# Antibody Fv design against L-rhamnose mutarotase

A tryptophan on a loop, grouped with methionine, leucine and other aromatic side chains, marks this site on L-rhamnose mutarotase from Actinomycetes. The binder is an antibody Fv. Every structure and effect described here is a prediction, and none rests on a binding measurement.

Target sequence: MTRYCFQLQVRPDRIDEYVEAHAAVWPDMVAALADTGWHNYSLFLRRDGLLIGYVESDDLAAAQRAMAATEVNERWQAAMGGFFEDLDVPPDEGFLLLDEVFHLEDQLPATHPASTRSTPSSTSRTKDPS

Starting Fv: VH: QVQLVESGGGVVQPGRSLRLSCAASGFTFSHYDMHWVRQAPGKGLEWVAVIMQDPSSIYYADSVKGRFTISRDNSKNTLYLQMNSLRAEDTAVYYCARARQLHIFVPGAIDIWGQGTMVTVSS VL: DIQMTQSPSTLSASVGDRVTITCRASQSVSSYVAWYQQKPGKAPKLLIYKASNLRSGVPLRFSGSGSGTEFTLTISSLQPDDFATYYCQQYLGDWTFGQGTKVEIK

Predicted starting complex, target first:
Amino acid sequence: MTRYCFQLQVRPDRIDEYVEAHAAVWPDMVAALADTGWHNYSLFLRRDGLLIGYVESDDLAAAQRAMAATEVNERWQAAMGGFFEDLDVPPDEGFLLLDEVFHLEDQLPATHPASTRSTPSSTSRTKDPS
Amino acid sequence: QVQLVESGGGVVQPGRSLRLSCAASGFTFSHYDMHWVRQAPGKGLEWVAVIMQDPSSIYYADSVKGRFTISRDNSKNTLYLQMNSLRAEDTAVYYCARARQLHIFVPGAIDIWGQGTMVTVSS
Amino acid sequence: DIQMTQSPSTLSASVGDRVTITCRASQSVSSYVAWYQQKPGKAPKLLIYKASNLRSGVPLRFSGSGSGTEFTLTISSLQPDDFATYYCQQYLGDWTFGQGTKVEIK
């Protein structure tokens, strides 16, 4: 399972609304996430609206398409009032995957008591410096 | 301001290879999924390949699988298409295109296209 | 493969006409359909994304609708600049295009 991290921007005037919507996510939305390959999925929000997501997946692109195709996600996006529907946002406010630059278990010696083989990150599969 | 400029097209014989390049400017290249789309003379648009922001996520049309390889070099803001074992039916204008996801659950439509480079495969 | 069947193939119309172009997916693509305009010798241009969202800078006479398998592009009052070929594309998976609709002057 590979580790992924992403960022988005929540408009400052809609932060409280966004937080309230995630306090008790619909049970069938939660089930759809679990069923479409999203593991250890967390959202973190900075006061100015920077949203950081962390998730583990065997194939993130496949999980994204499977989730996007569900009826519950369509209902969820409608209920969320289109937080992220505008194609013409500034470049730094759009969806962005972030590179992993450090994972502790990758650098632990095999003799260390806490050492385990870590799963590859998404960044370990790319050769392009960005 | 935002530009995609394709190059590397030309006339080649069947069975030969060509490498297309697409130079991107005016935006942060590494933040976008990148596509190749082709159009045979007088015909419609045909999707060819995509390489995602995560460049290990690559997909091909069935008509080109095993013959074409898409790649990107984010340090050079350049997208590539390596075309091997070319056939007459590969004759087309090849467009470089970018797409932007709106959310982790919302796939991205193509929003900007290059002007294309012509590839002609003939004896 | 998700197939997109676009109709009509060719449409003759006059300035001021209401023009409707349809696109049918072989399986549900939710709302993930885009519409493109292409003029001869030019690259395609995005008009509409996610079935009904008008791209910034596209005239308001263009509109899109649909979900699931049936999608429509409408030009409410055709203008001279609108004579072009139009393509639908699904982008849920496979990124397949419709065959195109050429809108010609009557």

Numbering runs sequentially along each chain, not by an antibody scheme. Binder residues are labelled heavy-chain or light-chain, and unlabelled residues belong to the target.

At the start, CDR-H3 reaches the tryptophan, W38, through heavy-chain I104 and F105. Heavy-chain Q53 hydrogen-bonds to the backbone of F95 and L97, while light-chain Y32 and L92 rest on A68. Each trial modifies the best design so far and is compared with it.

Trial 1. Light-chain Y32M, in CDR-L1, scores level with the starting design and is not kept. The tyrosine lies against A68, whereas methionine finds no stable partner. The contact of heavy-chain P107 with A68 and the salt bridge from light-chain K50 to E85 also go. Heavy-chain R100 gains contacts with L87, which may compensate.

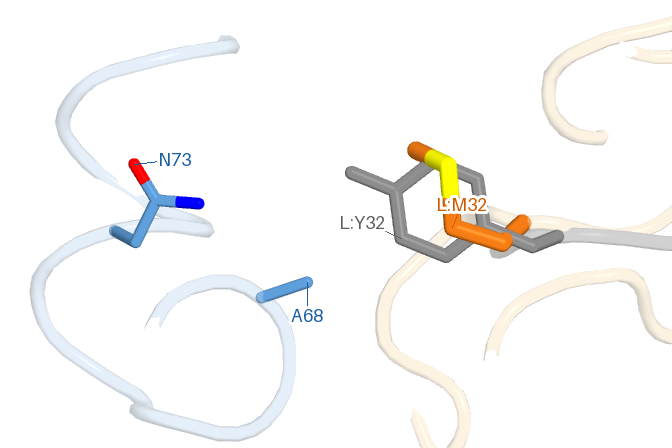
Light-chain Y32M near A68 and N73, with the old side chain gray, the new one orange and target residues blue. In every panel, a dashed line is a polar contact in that particular model; the text follows the consensus of the predictions, so the two can differ.

Trial 2. Heavy-chain Q101H in CDR-H3 and light-chain Y49I in the framework are together predicted to be tolerated, with no gain, and neither is kept. Histidine still touches F95 but lacks the glutamine's hydrogen bond to Q64, and isoleucine takes over the tyrosine's contact with L87. That hydrogen bond appears dispensable.

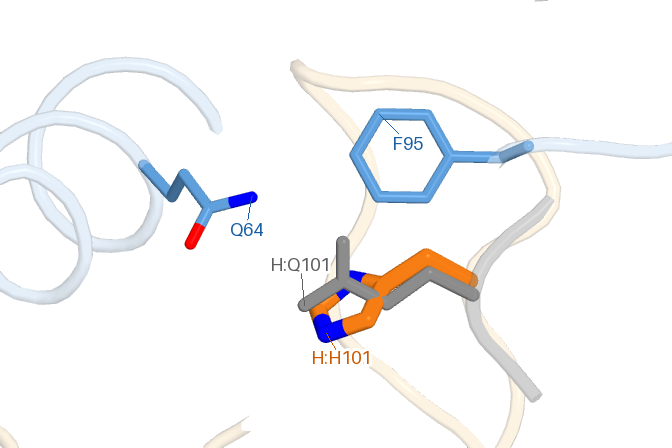
Heavy-chain Q101H with Q64 and F95.

Trial 3. Heavy-chain S56D, in CDR-H2, leaves predicted affinity about the same and is set aside. The serine touches and hydrogen-bonds to R125, near the target's C-terminus. Aspartate could in principle pair with that arginine, but it makes no lasting contact, so R125 seems to offer little anchorage.

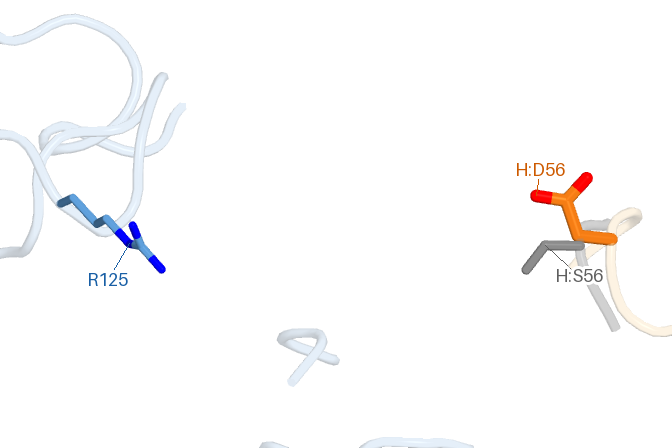
Heavy-chain S56D with R125.

Trial 4. With heavy-chain L102P in CDR-H3 and light-chain N53H in CDR-L2, the Fv is more likely to bind, by the model, and becomes the best design so far. The leucine lies against E85 and L87, while proline only grazes L8, E85, G94 and F95. Light-chain position 53 goes from brushing E85 to having no regular partner. Next to the proline, heavy-chain Q101 gains a backbone-to-backbone hydrogen bond with F95. Proline restricts the backbone and may hold the loop in a suitable shape, though this trial cannot separate the swaps.

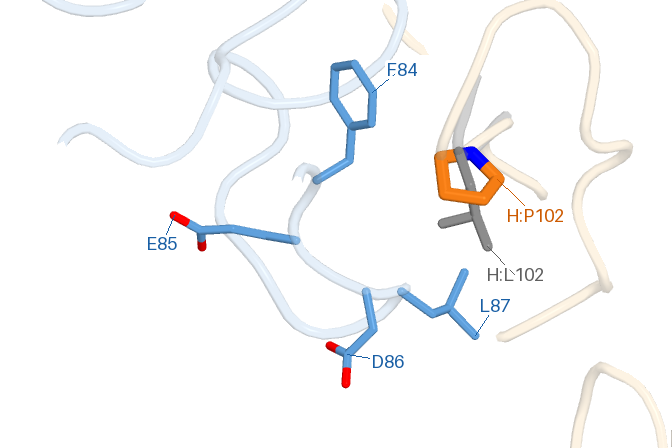
Heavy-chain L102P beside F84, E85, D86 and L87.

Trial 5. Heavy-chain F105L, in CDR-H3, is predicted to be tolerated but brings no advantage, so phenylalanine stays. The ring touches M29, L33, W38, Y41 and M67. The smaller leucine reaches only W38 and M67, and keeps the backbone hydrogen bond to N73. Filling part of this hydrophobic pocket is apparently enough here.

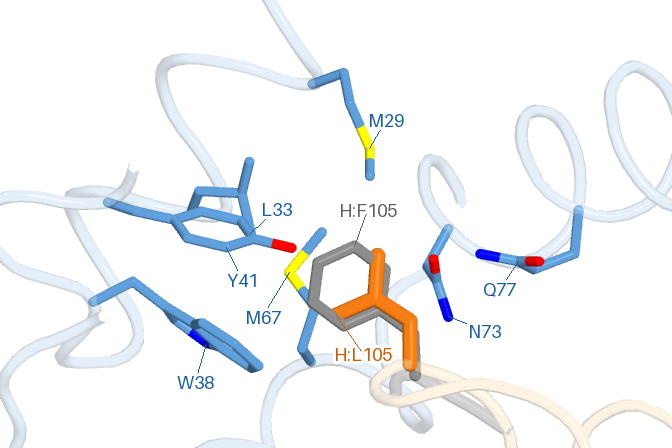
Heavy-chain F105L among M29, L33, W38, Y41, M67 and N73.

Trial 6. The CDR-H2 pair heavy-chain D54N and P55E scores on a par with the best design so far and is dropped. The aspartate skims Y4 and L97, and the similarly sized asparagine settles against L97. Neither residue at heavy-chain position 55 engages the target, which fits the neutral result.

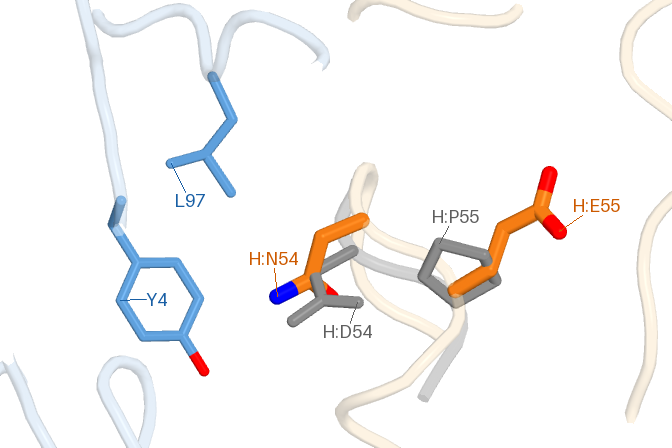
Heavy-chain D54N and P55E with Y4 and L97.

Trial 7. Heavy-chain H103E, in CDR-H3, is expected to enhance affinity and is carried forward. Both side chains lie against F84, so the visible changes are nearby. Heavy-chain R100 gains a salt bridge to D88, and heavy-chain Q101 trades its hydrogen bond with Q64 for one to the G94 backbone, while contacts with P91 are lost. The benefit may come from a reseated loop, since glutamate has no evident charge partner on the target.

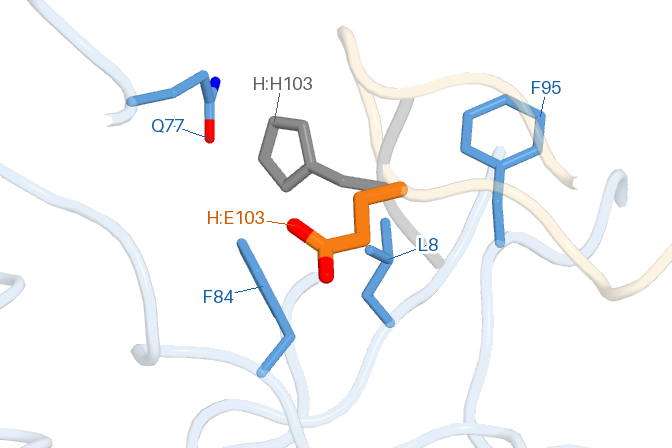
Heavy-chain H103E with L8, Q77, F84 and F95.

Trial 8. Light-chain S30K, in CDR-L1, makes no clear difference to the prediction and is not adopted here. Serine only brushes E74, and the longer lysine reaches A69. It forms no salt bridge with the nearby glutamates, and the added contact seems too modest to matter.

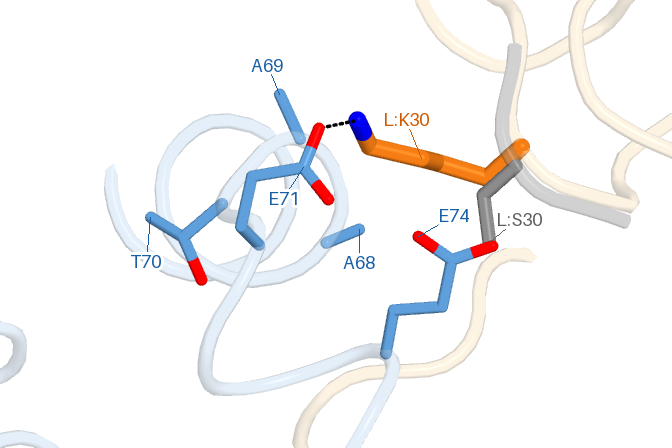
Light-chain S30K near A69, E71 and E74.

Trial 9. Light-chain H53N, which restores the original CDR-L2 residue, scores about the same, and histidine remains. Neither side chain holds a contact with the target. This suggests that heavy-chain L102P supplies the gain in trial 4.

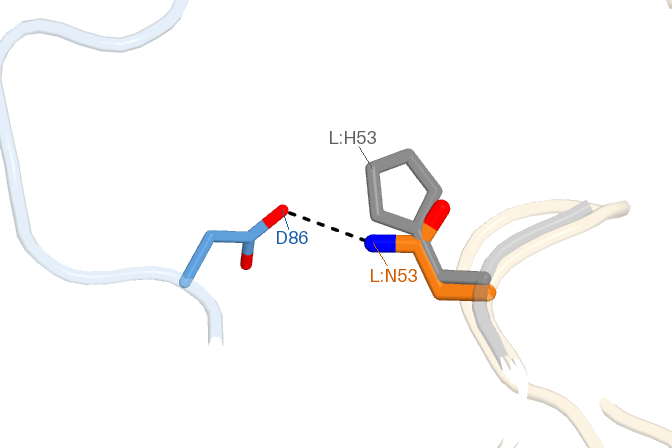
Light-chain H53N with D86.

Trial 10. Heavy-chain D54W is expected to reduce affinity and is rejected. The aspartate, which by now hydrogen-bonds to Y4, gives way to a large ring lying on L97. The salt bridge from heavy-chain R100 to D88 disappears and heavy-chain E103 comes close to the like-charged E85, although light-chain K50 regains its bridge to E85. Since asparagine is tolerated here while also touching L97, bulk is a likelier problem than the loss of charge.

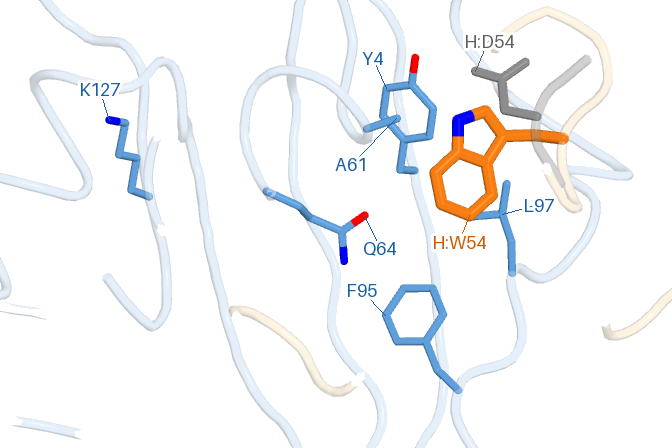
Heavy-chain D54W with Y4, F95 and L97.

Trial 11. Heavy-chain Y59A and Q101P, combined with light-chain S30K and R55Q, are predicted to be advantageous, and all four enter the best design so far. Alanine removes a CDR-H2 tyrosine that only skims D59, A61 and A62. Proline stays against G94 without the glutamine's hydrogen bond, and may stiffen CDR-H3 further. The lysine now touches A69 and E74 and forms a salt bridge with E71. The bridges to D88 from light-chain R55 and heavy-chain R100 both go, and heavy-chain E103 sits near E85. No single swap can take the credit, particularly as light-chain S30K alone is neutral in trial 8.

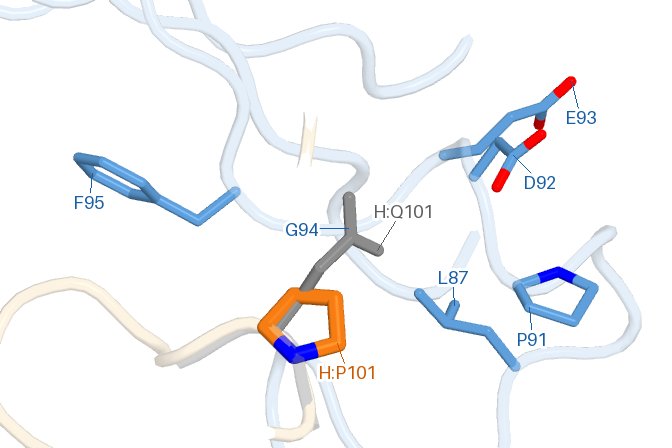
Heavy-chain Q101P beside P91, D92, G94 and F95.

Trial 12. Heavy-chain T28V, P101S, F105P and V106I make the Fv far less likely to bind, by the model, and are discarded. No reliable complex emerges, so only the old contacts are known. In order, the replaced residues hydrogen-bond to D92, touch G94, fill the W38 pocket and touch Q77. Proline at heavy-chain position 105 is a plausible cause, because it is short and has no amide hydrogen to offer N73, but the swaps are not tested separately.

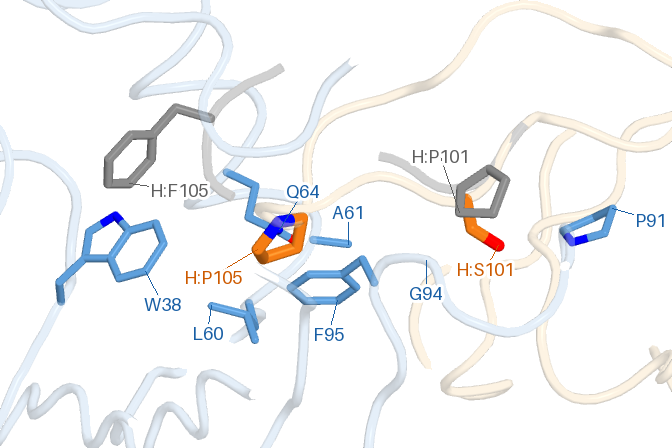
Heavy-chain F105P and P101S, with the variant laid onto the earlier design's pose, near W38, Q64, G94 and F95.

Trial 13. Light-chain K50Q in CDR-L2 and L92F in CDR-L3 score far below the best design so far and are not kept. Glutamine loses the salt bridge to E85. Phenylalanine keeps the leucine's contact with A69 and gains a backbone hydrogen bond to R65, but it leaves A68, as does heavy-chain P107. Earlier trials lose the same bridge without harm, so the larger ring may fit this helix poorly. The lysine could also matter more now that heavy-chain E103 is near E85.

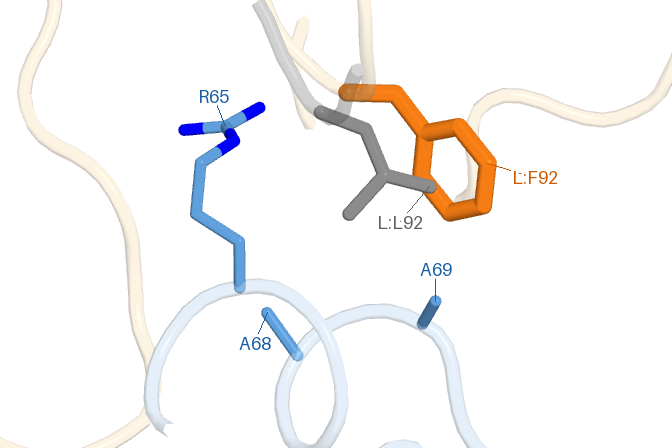
Light-chain L92F with R65, A68 and A69.

Trial 14. Heavy-chain Y32D in CDR-H1 and light-chain Y32R are together predicted to be severely damaging, and both tyrosines stay. They lie against D92 and A68 respectively, and the variant cannot be placed on the target with confidence. Aspartate could repel D92, while arginine would put a charge on a small nonpolar patch. Methionine at light-chain position 32 is tolerated in trial 1, so losing that ring is probably not the whole explanation.

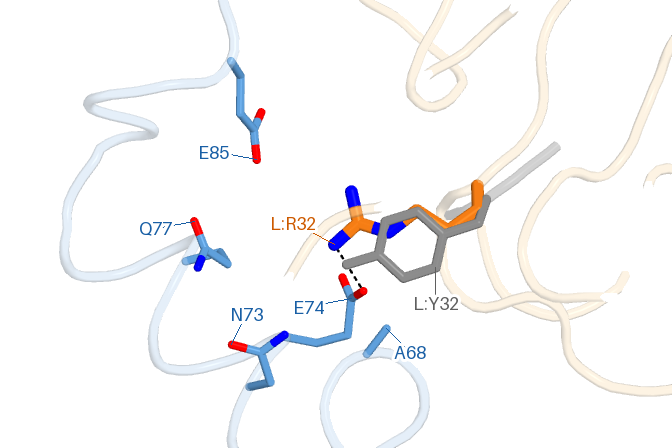
Light-chain Y32R with A68, N73 and E74.

Trial 15. Heavy-chain M52W, Q53Y, S57R and F105L are expected to reduce affinity sharply and are rejected. The model finds no dependable binding arrangement. Before the swaps, the methionine touches A61, the glutamine bonds to the F95 and L97 backbone, and the serine bonds to D59. Leucine in the W38 pocket is tolerated in trial 5, so suspicion falls on the three larger CDR-H2 side chains, which may crowd the interface.

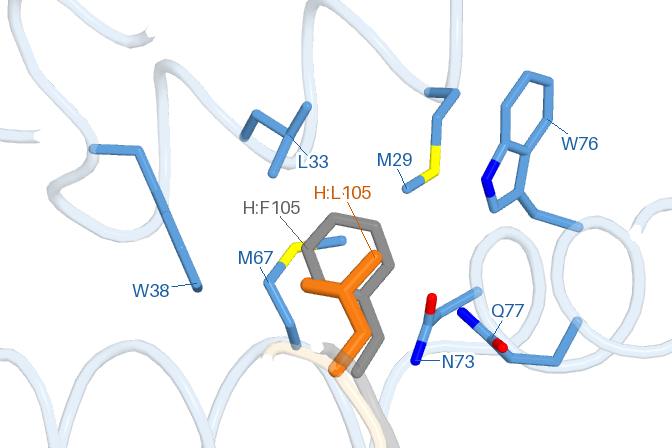
Heavy-chain F105L among M29, L33, W38, M67 and N73.

Trial 16. The set of heavy-chain H31M, D54V, E103T and I104Y scores far below the best design so far and is dropped. Methionine adds P91 to the histidine's contact with L96, valine touches Y4 without a hydrogen bond, and threonine moves from F84 to F95. Tyrosine abandons the isoleucine's contacts with F6, L8, W38 and the Q64 backbone, engaging W76, Q77 and F84 instead. It may be too large for the original niche, though any of the swaps could contribute.

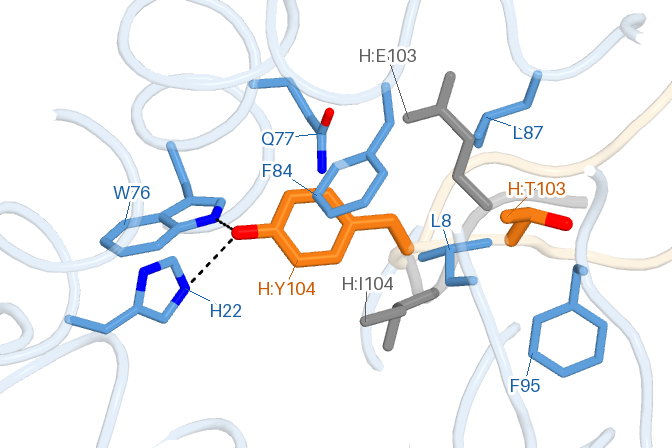
Heavy-chain I104Y and E103T with L8, W76, Q77, F84 and F95.

Trial 17. With heavy-chain F105I and light-chain K50P, the design is much less likely to bind, by the model, and neither swap is kept. Isoleucine retains W38, M67 and N73 but misses M29 and L33. Proline gives up the E85 salt bridge and only grazes L87. Leucine misses the same pocket residues without penalty in trial 5, so isoleucine's branching near the backbone, or the proline's effect on CDR-L2, is a likelier cause.

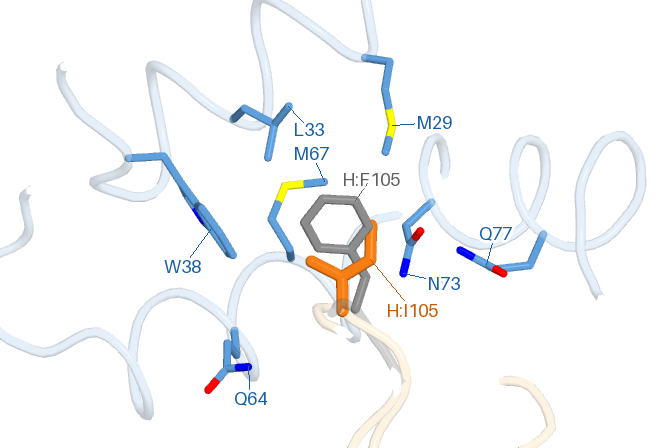
Heavy-chain F105I among M29, L33, W38, M67 and N73.

The best design overall comes from trial 11. It scores far above the start and has a confidently predicted interface. It carries heavy-chain Y59A, Q101P, L102P and H103E, and light-chain S30K, N53H and R55Q.

Final Fv: VH: QVQLVESGGGVVQPGRSLRLSCAASGFTFSHYDMHWVRQAPGKGLEWVAVIMQDPSSIAYADSVKGRFTISRDNSKNTLYLQMNSLRAEDTAVYYCARARPPEIFVPGAIDIWGQGTMVTVSS VL: DIQMTQSPSTLSASVGDRVTITCRASQSVKSYVAWYQQKPGKAPKLLIYKASHLQSGVPLRFSGSGSGTEFTLTISSLQPDDFATYYCQQYLGDWTFGQGTKVEIK

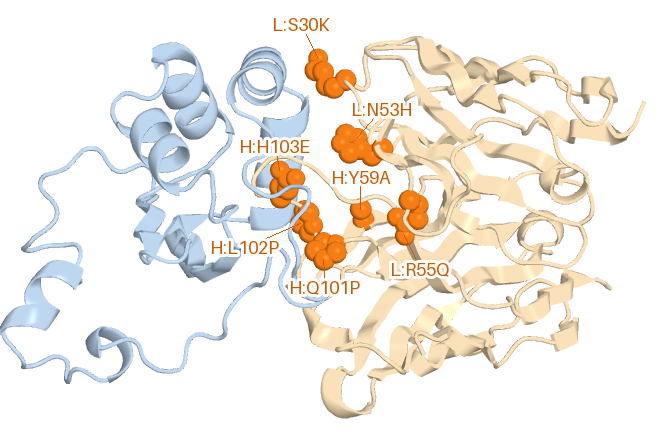
The final complex, with the target pale blue, the binder pale orange and side chains that differ from the start as orange spheres.

For this target, the predictions favor a hydrophobic CDR-H3 tip against W38. That means isoleucine at heavy-chain position 104, reaching F6 and L8, and phenylalanine or leucine at 105, with backbone hydrogen bonds to Q64 and N73. Leading into the tip, they favor heavy-chain P102 by F95 and E103 by F84, and accommodate heavy-chain P101 by G94.

Around this core, the favored design keeps modestly sized polar residues in CDR-H2: heavy-chain Q53 for the F95 and L97 backbone, D54 for Y4 and S57 for D59. Light-chain Y32 and L92 cover A68, while light-chain K30 and K50 meet E71 and E85. The predictions argue most directly against tryptophan at heavy-chain position 54. Other bulky CDR-H2 residues, tyrosine at heavy-chain 104, proline or isoleucine at heavy-chain 105, charges at position 32 of both chains, phenylalanine at light-chain 92 and replacement of light-chain K50 also warrant caution, although each fares badly only in combination with other swaps.